# Mutations in a minibinder against a bacterial TRAM domain-containing protein

The only tryptophan of the target, a bacterial TRAM domain-containing protein, lies in a loop near a tyrosine and two prolines. That loop and a threonine-rich strand made up much of the site examined here.

Target sequence: MSSNSRPTFTTAQVTLTNQDEWYPLPDIKVGEGCEVVIKSKTGNTGEINVAHDDDDSKNGPFILDNPGDSLSLRIKNTTQIVVSSSVAGQVVEIITEK

Starting minibinder, 86 residues: NFVVLQIVEELDYPPKLVEVLSFSEELLEEYEYERIFRARVLFKGINPKGFPNTADVIARVYWDRDSNGEWYFSDLFIDDLLVTHN

The predicted pose of the binder on its target:
Amino acid sequence: MSSNSRPTFTTAQVTLTNQDEWYPLPDIKVGEGCEVVIKSKTGNTGEINVAHDDDDSKNGPFILDNPGDSLSLRIKNTTQIVVSSSVAGQVVEIITEK
Amino acid sequence: NFVVLQIVEELDYPPKLVEVLSFSEELLEEYEYERIFRARVLFKGINPKGFPNTADVIARVYWDRDSNGEWYFSDLFIDDLLVTHN
Repeated sequence: MSSNSRPTFTTAQVTLTNQDEWYPLPDIKVGEGCEVVIKSKTGNTGEINVAHDDDDSKNGPFILDNPGDSLSLRIKNTTQIVVSSSVAGQVVEIITEK
Repeated sequence: NFVVLQIVEELDYPPKLVEVLSFSEELLEEYEYERIFRARVLFKGINPKGFPNTADVIARVYWDRDSNGEWYFSDLFIDDLLVTHN
């Protein structure tokens, strides 16, 4: 008899050590047709800026204004997503389906 | 360590492995033809964008048994990943 139990999602957290610095998300597999969910941790005090790693999107980022705010993106290479905050030590939470 | 390398390679855009700080395995389930371990790795790396980081990874590691009774690595899943950029 063998197990059929396989994990269907991965969780991750990224600490944004320095203020005003753009950090890539960790490279996590995203399943075919699945999204990555990015959330500001409930203990954060600052905003989370979300952008693509190109320079144009960093000029007008998507902003998670409040702790617990989230967004979903359909993107395969999660390292193309970069995040920053004007407050040091903020945490971004991520979940992906495999 | 073979398992550590498999964990790092399971990251879709893997970091450059600099140093393994700790590694542990725990047998979760055992069947006649399958074994499942929980592995935990703490390592320092440099991500593909050049940022040094510390990663704390929890993974499930699957070993299957062939018809000769030999165990072989069959699959790996990342359950949880904590990254601190240094």

All structures and binding outcomes were computed, and none was measured experimentally. Each step mutated the working design, meaning the best binder so far. The starting design could not be placed reliably on the target.

## Step 1: Y13N and Y31H

Y13N, in a binder loop, and Y31H, in its first strand, together loosened the predicted hold on the target. Both replaced a tyrosine with a smaller polar residue, but without a reliable complex the loss could not be traced to any contact. The pair was dropped.

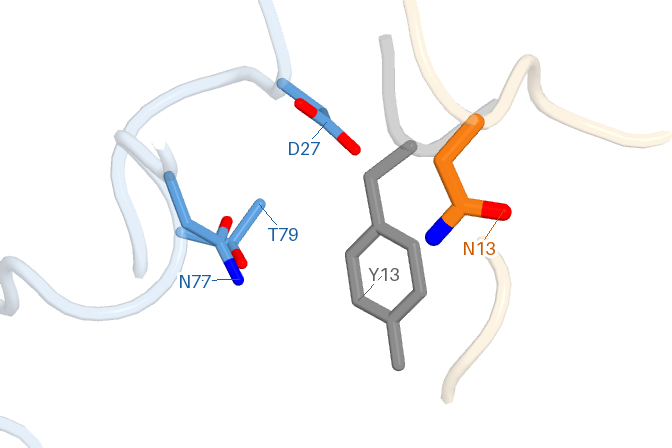
Y13N near target Asp27, Asn77 and Thr79, with the old side chain gray, the new one orange and target residues blue. The close-ups each come from a single predicted structure, whose polar contacts are dashed; the description keeps to bonds found in a majority of the models.

## Step 2: L81Y

When L81Y was applied to the binder's fourth strand, predicted binding went down, and leucine was retained. The position may favor leucine's size and shape over a phenol ring, although the pose remained uncertain.

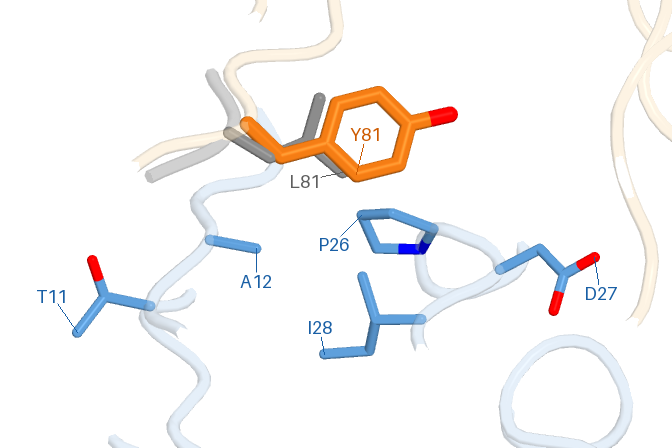
L81Y with target Thr11, Ala12, Pro26, Asp27 and Ile28.

## Step 3: D79Y and H85I

Judged against the working design, the variant with D79Y and H85I had a looser modelled hold and was discarded. Both mutations made the fourth strand more hydrophobic, yet no well-defined interface emerged.

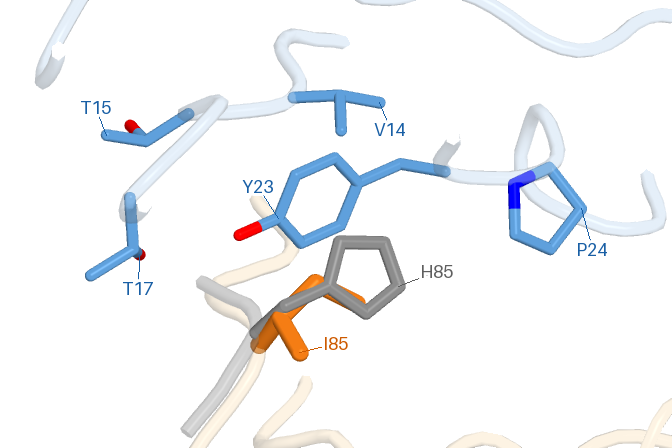
H85I with target Val14, Thr15, Thr17, Tyr23 and Pro24.

## Step 4: D75K and H85I

The effect of D75K with H85I was a weaker predicted hold, and neither was kept. This time the isoleucine accompanied a charge reversal in the same strand. Placement stayed unclear, and the two contributions could not be separated.

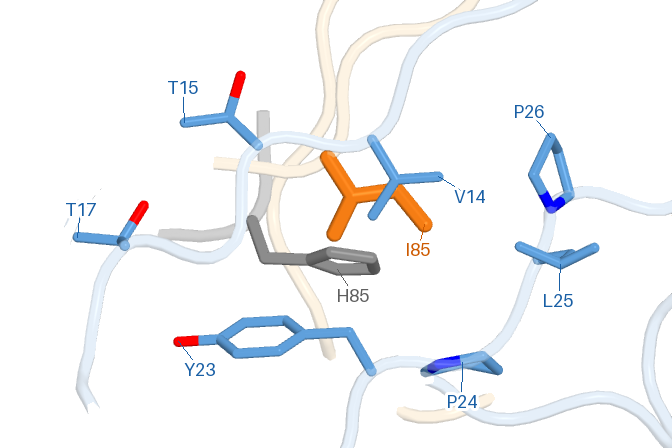
H85I with target Val14, Thr15, Thr17 and Tyr23 through Pro26.

## Step 5: E29T

With E29T applied, computed binding stayed about flat. Threonine removed a negative charge from the binder's first strand and generally suits β-structure, but it did not settle the pose. The working design was unchanged.

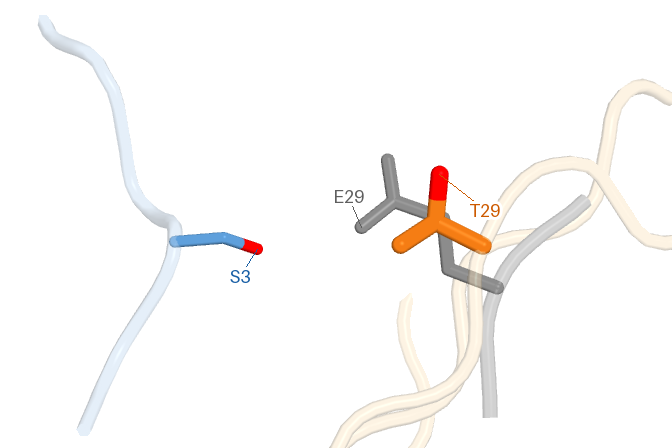
E29T with target Ser3.

## Step 6: F51L and I78H

Compared with the working design, the variant carrying F51L and I78H was predicted to hold less firmly and was set aside. The binder's third strand lost an aromatic ring and its fourth gained a polar one. No dependable contacts explained the decline.

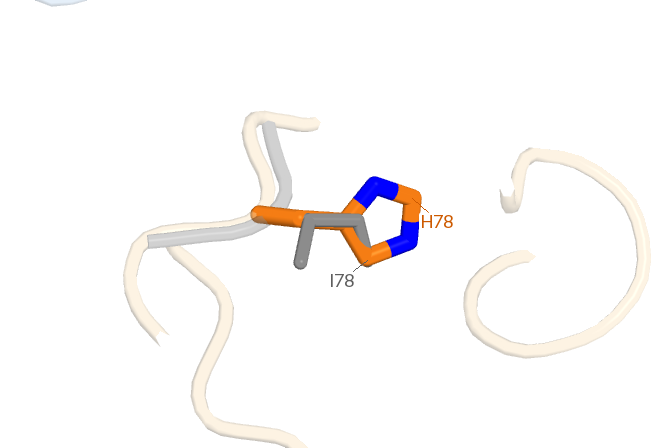
I78H, with the old binder laid onto the new pose and no target residue close enough to draw.

## Step 7: I36Q and Y62D

I36Q and Y62D, in the binder's second and third strands, weakened the expected hold and were rejected. Swapping large, mostly nonpolar side chains for polar or charged ones can destabilize a sheet, but the complex was too uncertain to support an explanation.

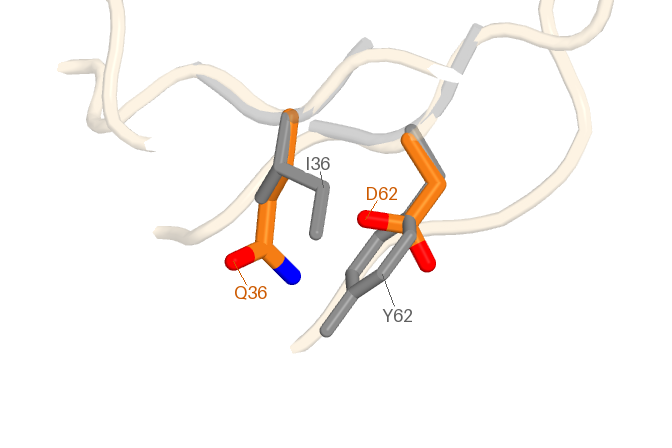
Y62D and I36Q, with the old binder overlaid on the new pose and no target residue in drawing range.

## Step 8: L81F and H85N

When L81F and H85N were introduced, predicted binding fell. The fourth strand received an aromatic ring in place of leucine and a small amide in place of histidine. The binder still lacked a clear placement, and both were reverted.

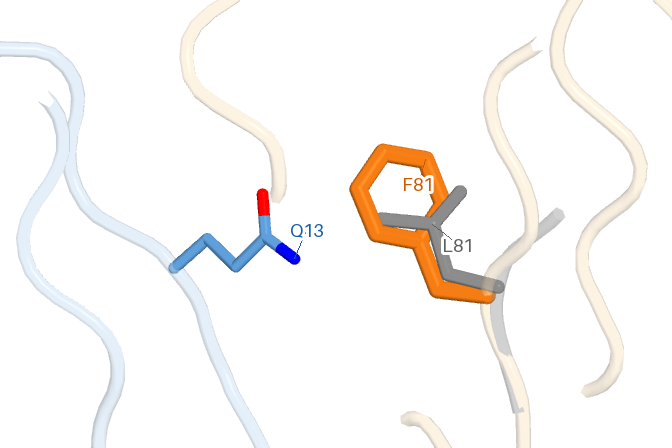
L81F with target Gln13, the old binder superimposed on the new pose.

## Step 9: D12S and L81E

Relative to the working design, D12S with L81E gave a looser computed hold. The pair removed a negative charge from a binder loop and added one at a hydrophobic strand position. No trustworthy contacts appeared, and neither mutation was carried forward.

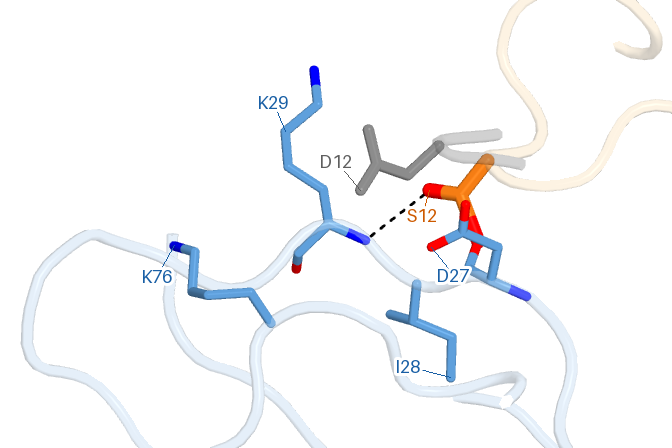
D12S with target Asp27, Ile28, Lys29 and Lys76.

## Step 10: K49Y and H85K

The combined effect of K49Y and H85K was to loosen the predicted hold, so both were dropped. In effect, a lysine moved from a binder loop to the fourth strand. The unresolved pose left the cause open.

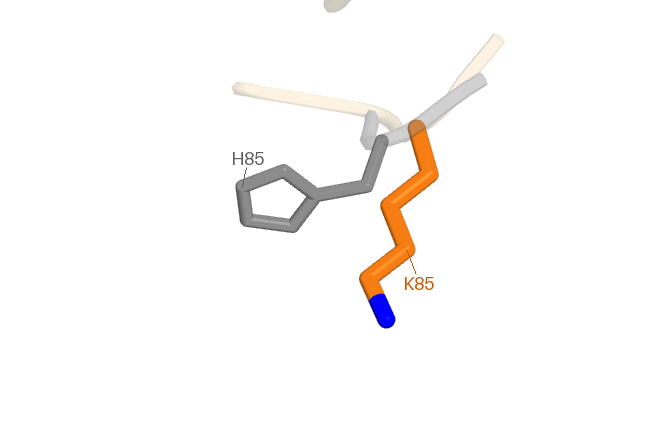
H85K, with the old binder laid onto the new pose and no target residue near enough to show.

## Step 11: L81A

With L81A alone, modelled binding went down, and leucine stayed. Since both alanine and the larger tyrosine had fared worse as single mutations, a medium-sized aliphatic side chain seemed preferred here, though no reliable interface showed why.

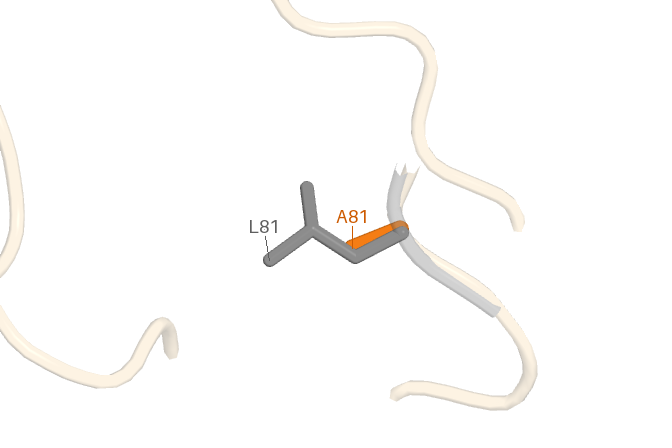
L81A, with the old binder overlaid on the new pose and no target residue within range.

## Step 12: N47K and L81W

Against the working design, the variant with N47K and L81W had a weaker predicted hold and was discarded. It added a positive charge to the second strand and a bulky indole to the fourth. The result fitted a preference for binder Leu81, but the pose was doubtful and N47K may have contributed.

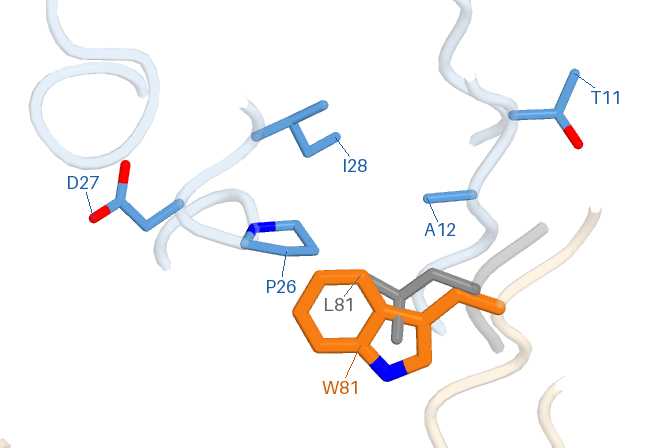
L81W with target Thr11, Ala12, Pro26, Asp27 and Ile28.

## Step 13: E10K and P14K

E10K and P14K together loosened the computed hold and were not retained. They made the binder's first helix and the following loop more positive and removed a rigid proline. The placement was too uncertain to say which mattered.

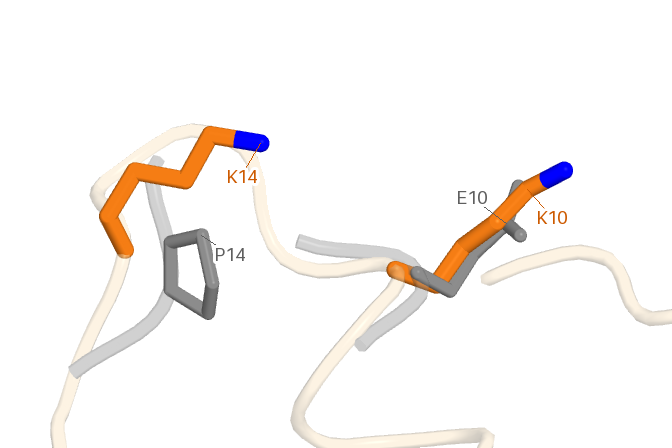
E10K and P14K, with the old binder superimposed on the new pose and no target residue close enough to draw.

## Step 14: Y62L and D80T

When Y62L and D80T were applied, predicted binding stayed roughly level. Removing an aromatic ring from the third strand and a charge from the fourth left the pose unresolved, and the starting sequence remained the working design.

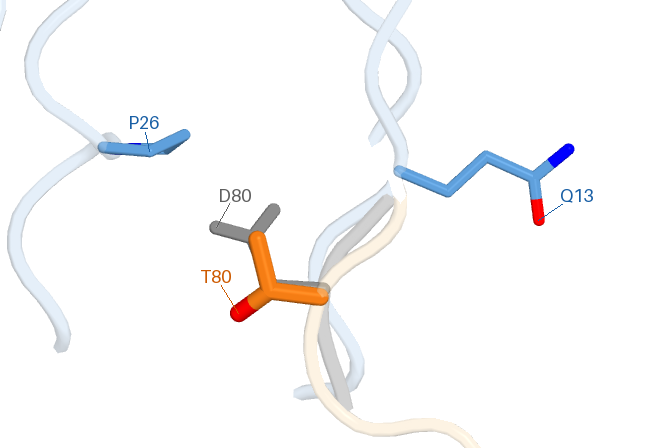
D80T with target Gln13 and Pro26, the old binder laid onto the new pose.

## Step 15: S74D and L82E

Judged against the working design, the variant with S74D and L82E had a firmer predicted hold. Both mutations added a carboxylate to the fourth strand, and the previously unsettled binder now took a defined position. Binder Asp74 formed a salt bridge with target Arg6, which serine could not have made, while binder Glu82 only grazed target Gln13.

The charge pair was a plausible source of the gain, but neither mutation was tested alone. Both entered the working design.

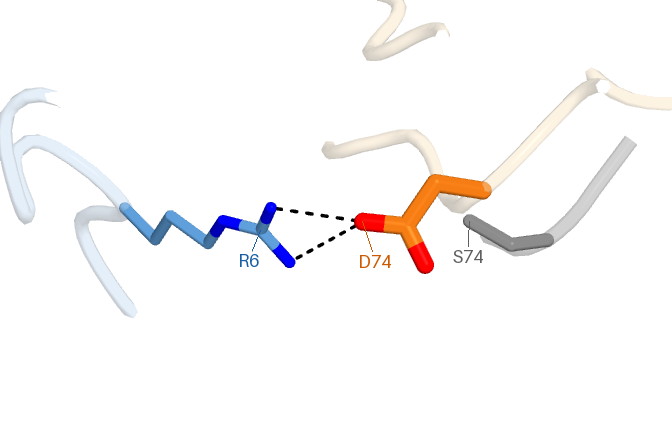
S74D with target Arg6.

## Step 16: D75N

The effect of D75N, also in the fourth strand, was a looser modelled hold. Binder Asp75 had made only glancing contact with target Arg6, yet with asparagine the binder could no longer be placed reliably. The two side chains are similar in size, so negative charge near the arginine may have helped orient the binder. The earlier loss with D75K and H85I was compatible with this reading. Aspartate was kept.

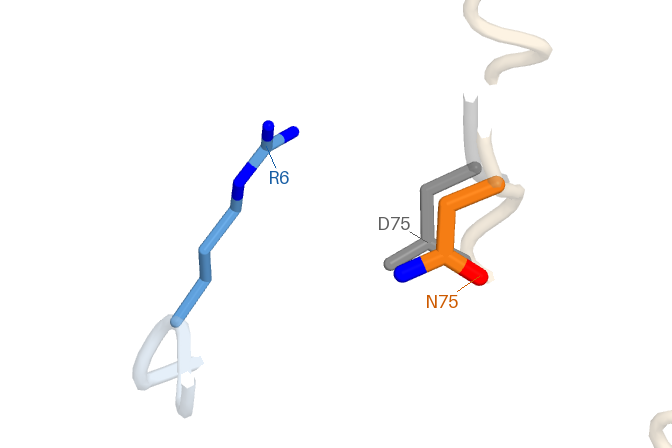
D75N with target Arg6.

## Step 17: H85Y

When H85Y was applied, predicted binding rose by a large margin, and the mutation was kept. Binder His85, at the end of the fourth strand, had rested against target Tyr23. It had hydrogen-bonded through its backbone to target Thr17 and through its side chain to the backbone of target Pro24. Tyr85 preserved all of this and extended the packing to target Val14 and Pro24.

The larger ring probably covered this nonpolar patch more fully while still donating a hydrogen bond. Isoleucine, asparagine and lysine lack that combination, although each had been tried only alongside another mutation and in the starting design.

Elsewhere, binder Glu10 gained a backbone hydrogen bond to target Lys29, and binder Phe51 and Thr84 settled against target Tyr23 and Thr15, respectively. Binder Tyr13 lost its contact with target Asp27, and binder Tyr62 its hydrogen bond to the backbone of target Ser5.

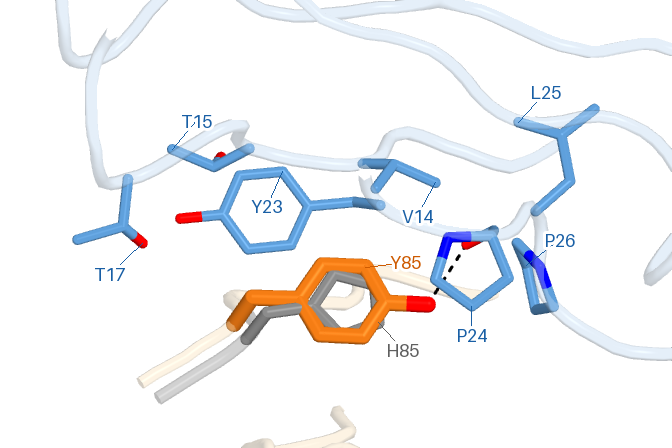
H85Y with target Val14, Thr15, Thr17 and Tyr23 through Pro26.

## The final design: S74D, L82E and H85Y

The best design carried S74D, L82E and H85Y and was predicted to bind far better than the start, with a confidently modelled interface.

Final sequence: NFVVLQIVEELDYPPKLVEVLSFSEELLEEYEYERIFRARVLFKGINPKGFPNTADVIARVYWDRDSNGEWYFDDLFIDDLEVTYN

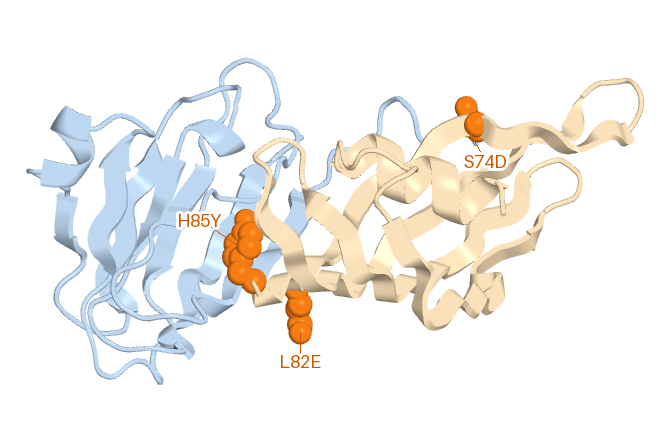
The final complex, with the target pale blue, the binder pale orange and the side chains changed by S74D, L82E and H85Y as orange spheres.

## What the target favored

The predictions favored a binder strand running alongside the target's strand, with binder Asp79, Leu81 and Val83 pairing backbone to backbone along target Thr11, Gln13 and Thr15. Aliphatic side chains accompanied this pairing: binder Leu81 lay against target Ala12, Pro26 and Ile28, and binder Val83 against target Val14 and Pro26.

The clearest preference was for tyrosine at binder position 85, an aromatic hydrogen-bond donor covering target Val14, Tyr23 and Pro24. Binder Phe51 shared that patch, and binder Lys49 formed a salt bridge with target Asp53, though neither was mutated alone. Acidic residues at binder positions 74 and 75 also appeared favorable, although in the final model the main contact with target Arg6 came from binder Tyr62.

The predictions argued against neutralizing binder Asp75 and against shrinking or enlarging binder Leu81. They favored keeping the paired strand and its aliphatic side chains intact, with a tyrosine at its end.